# Tuning a nanobody against ribosomal protein uS8

Target, small ribosomal subunit protein uS8 from Solibacter usitatus: MTSDPIADMLTRVRNAIQARHPKVDVPASKLKAEIARILKEEGYITNFKVAEEGAKKTIKIYLKYANNNSPVISAIERVSRPGCRVYVGQTDIPRVLGGMGINILTTPRGVMTGRDAHKEHLGGEILCRVW

Starting nanobody: QVQLQESGGGLVQPGGSLRLSCAASGSVDSSYIMGWYRQDPGKGRELVALIAPNGNTKYAGSVKGRFTISRDNAKNTVYLEMSSLKPEDTAVYYCNAVKFLEGLGIDEFWGQGTQVTVSS

The two are predicted to dock like this:
């Protein structure tokens, strides 16, 4: 049993990128699918699909590489974790690398980027940062 | 003690080229994200270019195709090769070093800035 399923997802993505794999599979959950959605919308991944393989649901994440074979995701890092949760108010959401990267948050209105949370006047828990 | 020492700024004609250098010392090493920002008087600093520890680069749209960031880990130095310079590129250019720590922790350093002026 994984004590931090989000950290597990991020580690699988990071390892697949280091190996230059075209895709990576992670066990599905609603929260992981929302993270994948934001990664696609922000241009970090090509696409994702949720598939059933027997009794299990899996998210298939299609990784994105630039023309020089460098990964579009330079880093993906867990911020909030069990035992050390990180919450911010809407005015305290940090920028990532001057806006070149993103934070992904859970908020009362759902999972969104820090930029969108600020526009919606929402704070929340910072799940991860991507850049 | 960490220092970021910029050099290479100056006056250049439109269409010209410059190479900025930023020599890092102290605890700043190849694990830091290095970057260049620029600032007009009375305005905020805007991102120009970044280079990640794994060598990936990112550029502001206004400079893509004209500027190139690179890093020499042996010399602990980052460069900004600027070509096809325009008057709009006139600014003070700042070197930046960033490392993300646990949670919201951040280790960030700035240079003193170097002036680039593009005019006839």
């Amino acid at each position: 049993m994984t004590s931090d399923p989000i950290a597990d997802m991020l580690t699988r993505v990071r390892n697949a990128i280091q190996a230059r794999h075209p895709k990576v599979d992670v066990p599905a959950s609603k929260l992981k699918a929302e993270i994948a959605r934001i990664l696609k919308e922000e241009g970090y991944i090509t696409n994702f699909k949720v598939a059933e393989e027997g009794a299990k649901k899996t998210i298939k994440i299609y990784l994105k590489y630039a023309n020089n074979n460098s990964p579009v995701i330079s880093a993906i890092e867990r911020v909030s974790r069990p035992g050390c949760r990180v919450y911010v108010g809407q005015t305290d959401i940090p920028r990532v690398l001057g806006g070149m990267g993103i934070n992904i948050l859970t908020t009362p209105r759902g999972v969104m980027t820090g930029r969108d949370a600020h526009k919606e006047h929402l704070g929340g828990e910072i799940l991860c940062r991507v850049w | 003690q960490v220092q970021l020492q910029e050099s290479g700024g100056g006056l250049v004609q439109p269409g010209g080229s410059l190479r900025l250098s930023c020599a890092a010392s102290g605890s700043v090493d190849s694990s830091y994200i290095m970057g260049w920002y620029r600032q007009d008087p009375g305005k905020g600093r805007e991102l120009v270019a970044l280079i990640a520890p794994n060598g990936n680069t990112k550029y502001a749209g206004s400079v893509k195709g004209r500027f190139t960031i690179s890093r020499d880990n042996a010399k602990n130095t980052v460069y900004l090769e600027m070509s096809s310079l325009k008057p709009e590129d006139t600014a003070v250019y700042y070197c930046n070093a960033v490392k993300f720590l646990e949670g919201l922790g951040i280790d960030e350093f700035w240079g003193q800035g170097t002036q680039v002026t593009v005019s006839s």

The site combines a hydrophobic patch (target Leu97, Met100 and Trp131), a polar edge (target Ser70, Pro71 and Ser74) and a flank carrying target Arg81, Val86 and Arg129. Numbering is sequential along each chain, not by an antibody scheme.

All structures and binding outcomes here are predictions, with no measurements behind them. Each trial makes two substitutions in the baseline, meaning the best binder so far.

## The hydrophobic patch and its borders

Trial 1 changes Ile33 to Met and Val98 to Tyr, and is predicted to be very harmful. In the baseline, Ile33 in CDR1 rests against target Leu97 and Trp131, while Val98 in CDR3 also meets target Leu97. The variant has no reliable binding pose. Two longer side chains may crowd the same leucine, though either alone could be responsible.

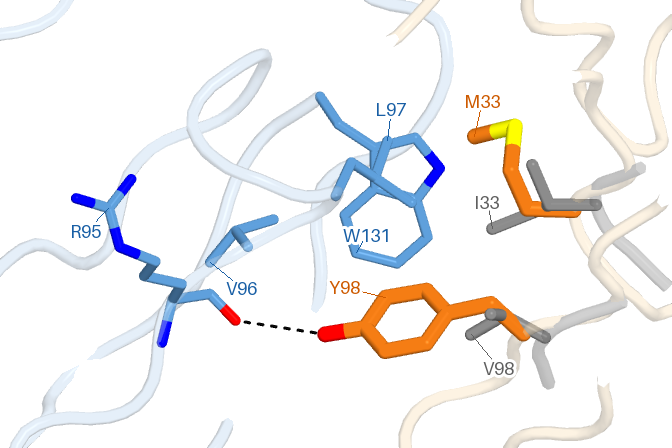
Ile33 to Met and Val98 to Tyr near target Val96, Leu97 and Trp131, with old side chains gray, new ones orange and target residues blue. Here and below, any dashes link polar atoms that lie close in one sampled model; a bond that most other predictions lack is treated as absent in the text.

Trial 2, Tyr59 to Phe with Glu102 to Arg, is predicted to be neutral, so the baseline stays. Position 59 in CDR2 only grazes target Met100, with or without its hydroxyl. In CDR3, Glu102 forms a salt bridge with target Arg81, whereas Arg102 brings a like charge close to it. That this reversal is tolerated suggests the bridge contributes little.

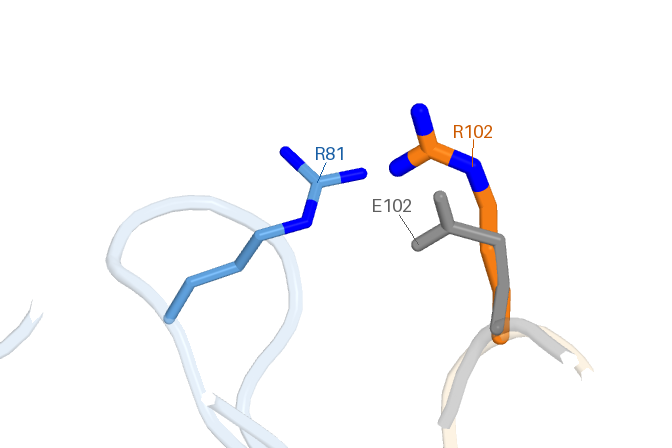
Glu102 to Arg beside target Arg81.

Trial 3 pairs Asn56 to Ser with Phe100 to Trp, a combination predicted to be strongly deleterious. Asn56 in CDR2 hydrogen-bonds to target Ser74 and the backbone of target Pro71, and Phe100 in CDR3 nestles against target Leu97, Arg129 and Trp131. The new complex cannot be modelled with confidence. Serine may be too short for those bonds, or tryptophan too large for that space.

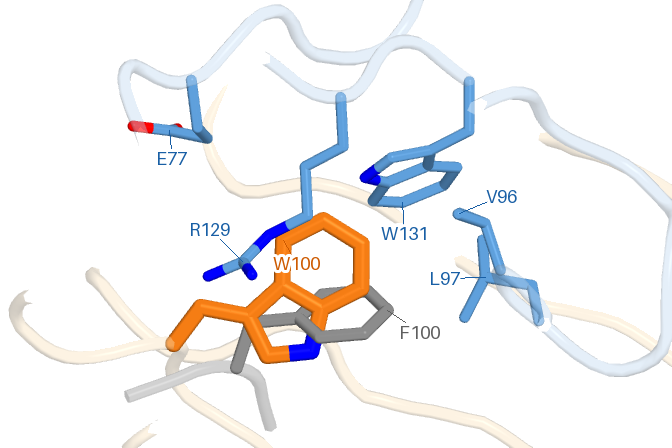
Phe100 to Trp among target Leu97, Arg129 and Trp131.

In trial 4, Ile33 to Met and Gly103 to Glu are predicted to be very harmful. Ile33 lies on target Leu97 and Trp131, and the backbone of Gly103 in CDR3 hydrogen-bonds to target Arg129. No dependable pose remains. Methionine has now appeared in two poor variants, but losing glycine's conformational freedom is also a plausible cause.

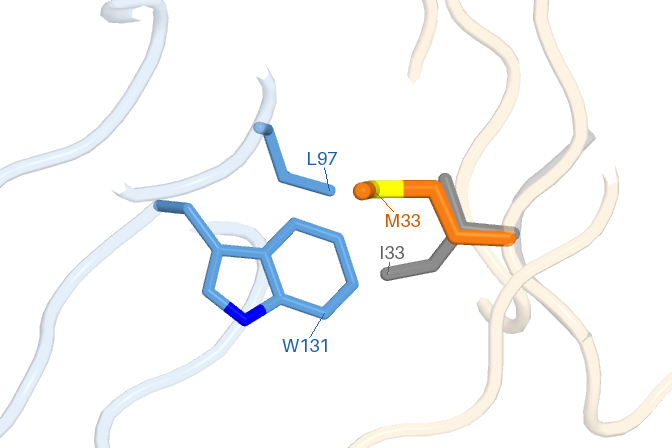
Ile33 to Met, overlaid on the baseline pose, with target Leu97 and Trp131.

Trial 5 makes Leu50 to Met and Leu101 to Asp, and is predicted to be highly deleterious. Leu50 in CDR2 spans target Leu97 and Met100, while Leu101 in CDR3 just brushes target Arg129. Aspartate looks like a natural partner for arginine, yet the variant's placement is uncertain. Methionine may fill the patch less well than branched leucine, or aspartate may disturb the loop.

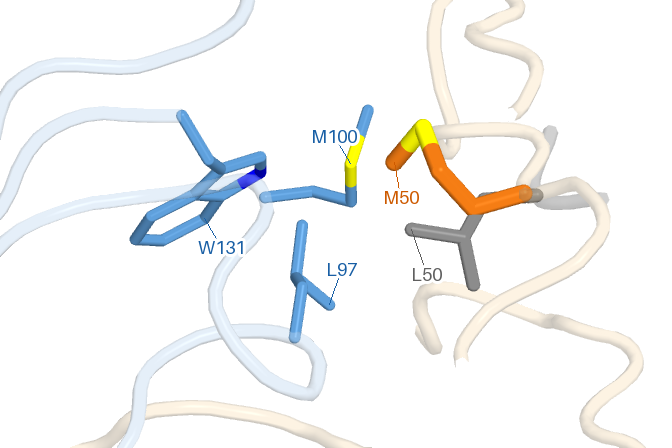
Leu50 to Met near target Leu97, Met100 and Trp131.

For trial 6, Lys58 to His with Phe100 to Glu is predicted to be very harmful, and leaves no convincing pose. Lys58 in CDR2 lies against target Met100, and histidine lacks its long, flexible chain. Glutamate would put a charge where Phe100 meets target Leu97 and Trp131, a desolvation cost that nearby target Arg129 may not repay.

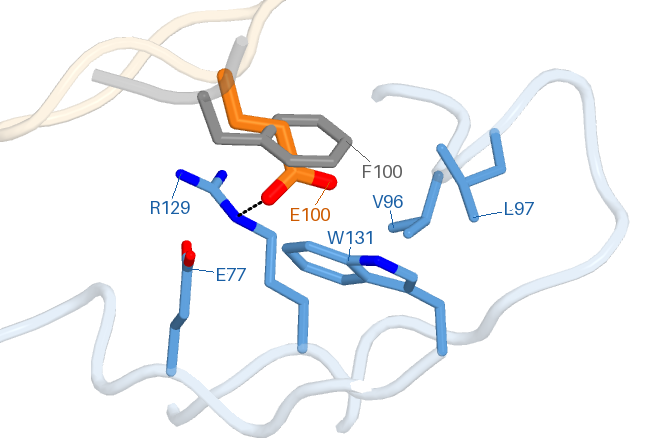
Phe100 to Glu among target Glu77, Leu97, Arg129 and Trp131.

Trial 7 combines Ala52 to Arg and Val98 to Ile, and is predicted to be severely deleterious. Ala52 in CDR2 touches target Trp131, and Val98 touches target Leu97. With no trustworthy model of the variant, one can only infer that a long, charged side chain suits the patch poorly, or that position 98 has no room to grow.

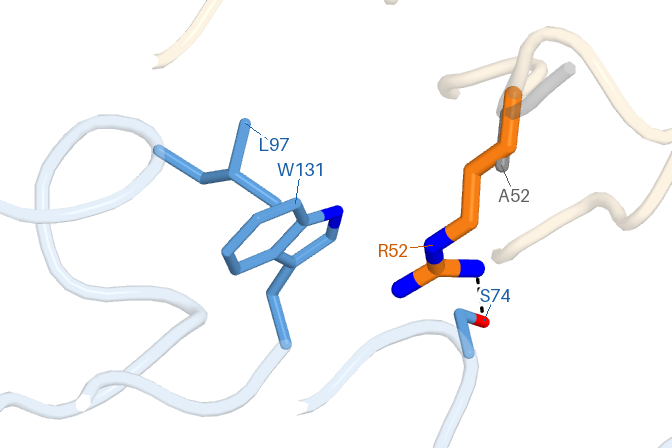
Ala52 to Arg near target Ser74, Leu97 and Trp131.

## The CDR2 face and the CDR3 tip

In trial 8, Asn54 to Leu with Leu104 to Tyr is predicted to be very harmful. Asn54 in CDR2 skims target Ser74, and Leu104 in CDR3 sits on target Val86. The variant adopts no clear pose. Leucine removes a polar group from the polar edge, while tyrosine may be too bulky for an aliphatic contact.

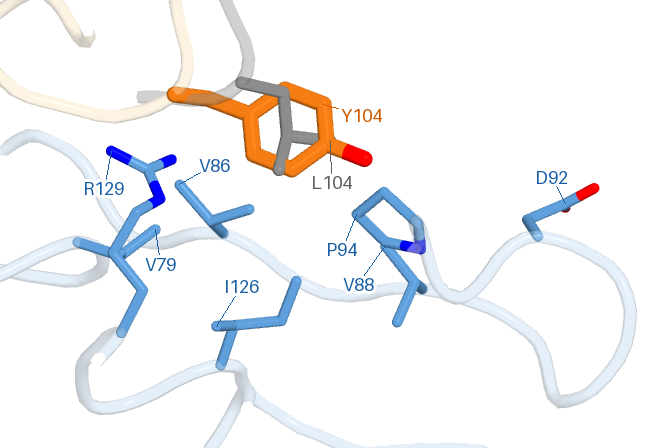
Leu104 to Tyr among target Val79, Val86, Val88, Ile126 and Arg129.

Trial 9, Ala52 to Tyr with Tyr59 to Phe, is predicted to be beneficial and becomes the baseline. Where alanine reaches only target Trp131, Tyr52 covers target Ser74, Leu97 and Trp131. Phe59 still only grazes target Met100, so the ring at 52, filling space over the patch, is the likelier source of the gain, although it is not tested alone.

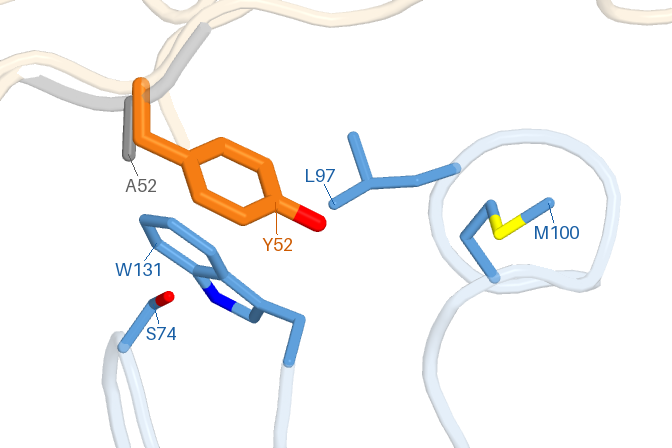
Ala52 to Tyr with target Ser74, Leu97, Met100 and Trp131.

Trial 10 changes Asn54 to Glu and Gly103 to Leu, and is predicted to be strongly deleterious. Glutamate adds charge by target Ser74, and leucine adds bulk where the Gly103 backbone bonds to target Arg129. The resulting pose is unreliable. As in trial 4, the loop may need a backbone shape that glycine adopts most easily.

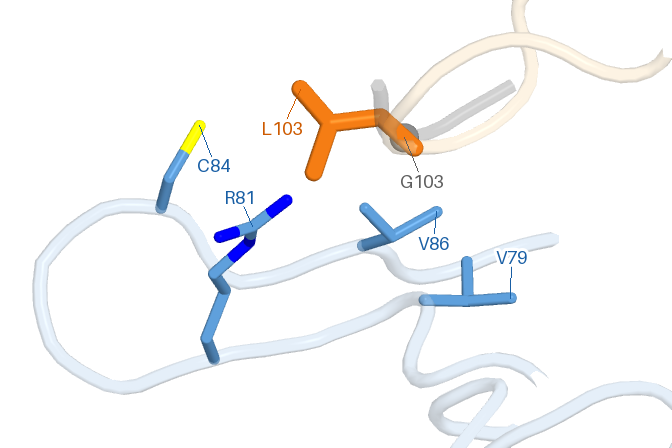
Gly103 to Leu near target Val79, Arg81, Cys84 and Val86.

Gly103 to Ile and Leu104 to Ile, in trial 11, are predicted to be very harmful, with no well-defined complex. The original pair holds target Arg129 and Val86. Adjacent beta-branched residues restrict the backbone and could pull it away from both. All three replacements of Gly103 occur in much poorer variants, though always beside another substitution.

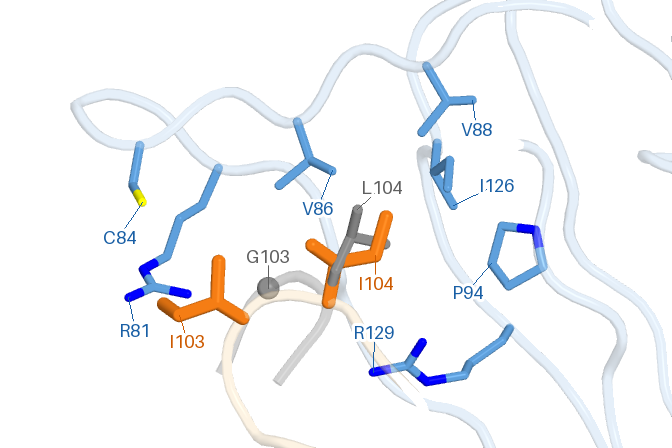
Gly103 to Ile and Leu104 to Ile near target Arg81, Val86, Ile126 and Arg129.

Trial 12 takes Tyr52 to Trp and Phe100 to Trp, and is predicted to be highly deleterious. Both baseline rings contact target Leu97 and Trp131, and enlarging them leaves no credible pose. Crowding is a reasonable inference, and would also fit the result with Trp100 in trial 3.

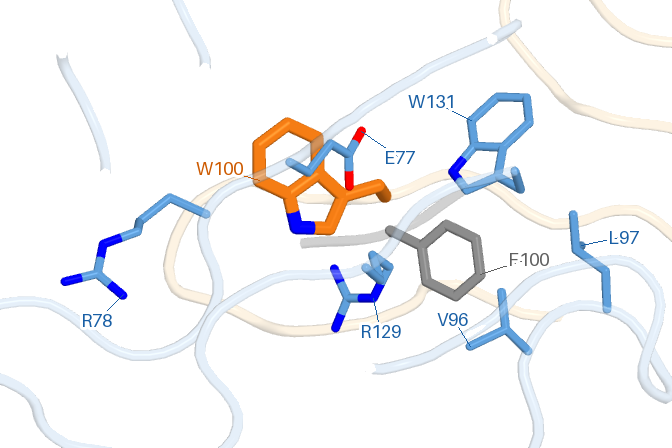
Phe100 to Trp, overlaid on the baseline pose, with target Leu97, Arg129 and Trp131.

## The Arg81 flank and the rim of the patch

In trial 13, Pro53 to Thr with Glu102 to Asp is predicted to be helpful, and both carry forward. Pro53 in CDR2 has only a glancing contact with target Trp131, and Glu102 has its salt bridge to target Arg81. Neither replacement touches the target consistently. The contacts do not explain the gain, but the bridge again looks dispensable.

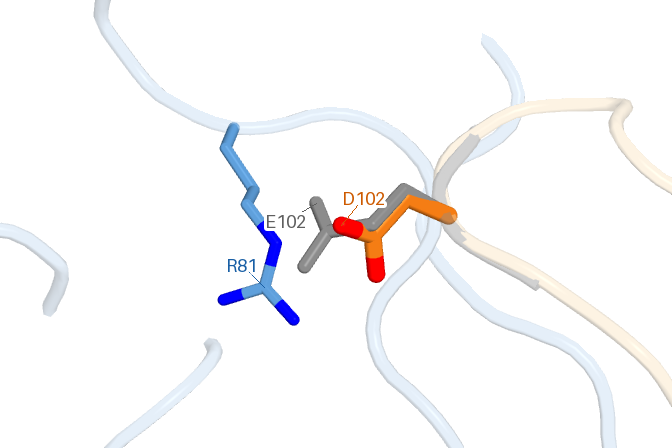
Glu102 to Asp beside target Arg81.

Trial 14, Ile33 to Thr with Tyr52 to Phe, is predicted to be harmless but no advance, so the baseline stands. Thr33 keeps target Leu97 and loses Trp131, while binder Val98 regains contact with target Leu97. Phe52 meets the same three target residues as tyrosine, suggesting that the ring matters more than the hydroxyl.

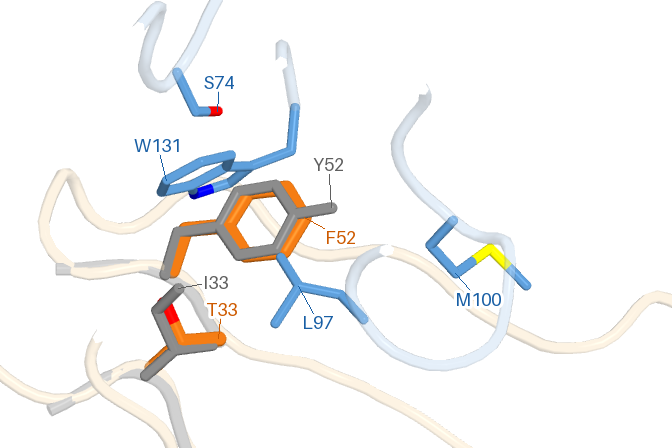
Ile33 to Thr and Tyr52 to Phe with target Ser74, Leu97, Met100 and Trp131.

Trial 15 makes Asp102 to Arg and Ile106 to Lys, which together are predicted to be beneficial and form the new baseline. Unlike aspartate, Arg102 lies against target Arg81 despite their like charges, as arginines sometimes do by stacking. Position 106 in CDR3 has no lasting target contact before or after. Elsewhere, binder Asn54 gains a hydrogen bond to target Ser74, and the Leu101 backbone gains one to target Arg129. The loops may be settling better, but arginine cannot take sole credit, especially given the neutral trial 2.

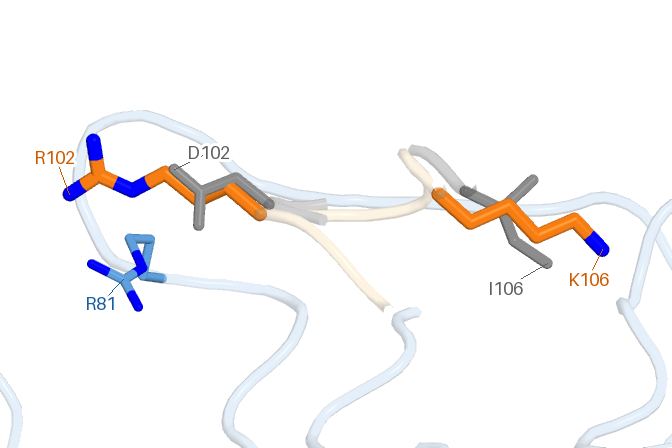
Asp102 to Arg and Ile106 to Lys, with target Arg81.

In trial 16, Tyr52 to Gln with Leu101 to Pro is predicted to be very harmful, and the pose becomes uncertain. Glutamine gives up the ring covering target Ser74, Leu97 and Trp131. Proline constrains the backbone just where Leu101 hydrogen-bonds to target Arg129. Either could account for the loss.

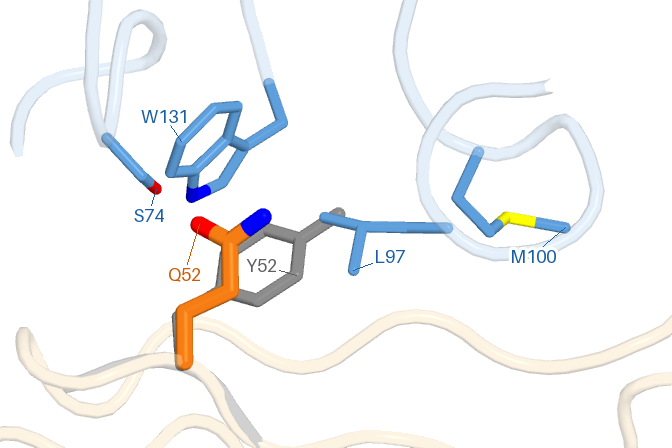
Tyr52 to Gln, overlaid on the baseline pose, with target Ser74, Leu97, Met100 and Trp131.

## The whole interface

The best design is that of trial 15: QVQLQESGGGLVQPGGSLRLSCAASGSVDSSYIMGWYRQDPGKGRELVALIYTNGNTKFAGSVKGRFTISRDNAKNTVYLEMSSLKPEDTAVYYCNAVKFLRGLGKDEFWGQGTQVTVSS

It carries Ala52 to Tyr, Pro53 to Thr, Tyr59 to Phe, Glu102 to Arg and Ile106 to Lys. It is predicted to bind far better than the start, with a confidently modelled interface.

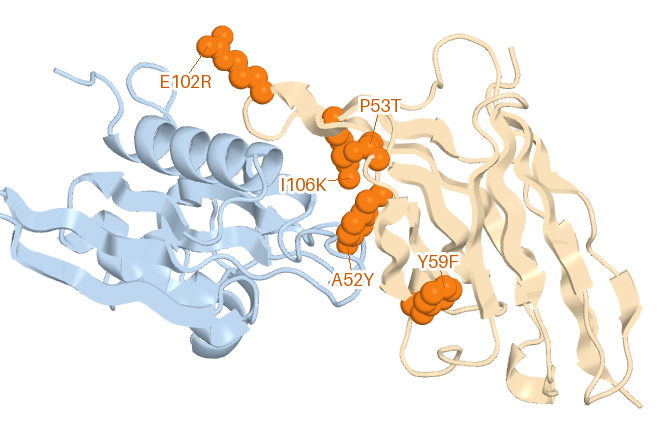
The final complex, with the target pale blue, the binder pale orange and side chains that differ from the start as orange spheres.

The predictions favor close-fitting cover of target Leu97, Met100 and Trp131. That means single aromatic rings at binder positions 52 (Tyr or Phe) and 100 (Phe), supported by Ile33, Leu50, framework Leu47 and the aliphatic stem of Lys58. Threonine at 33 is tolerated alongside Phe52.

At the edges, they favor binder Asn54 and Asn56 for hydrogen bonds around target Ser74, the backbones of Leu101 and Gly103 for target Arg129, and Leu104 for target Val86. Position 102 accepts either charge, so a salt bridge to target Arg81 appears unnecessary.

They argue against tryptophan or charge at 52 and 100, methionine at 33 or 50, larger residues at 98, proline at 101 and any side chain at 103. Because every substitution is tested in a pair, these warnings remain inferences about individual positions.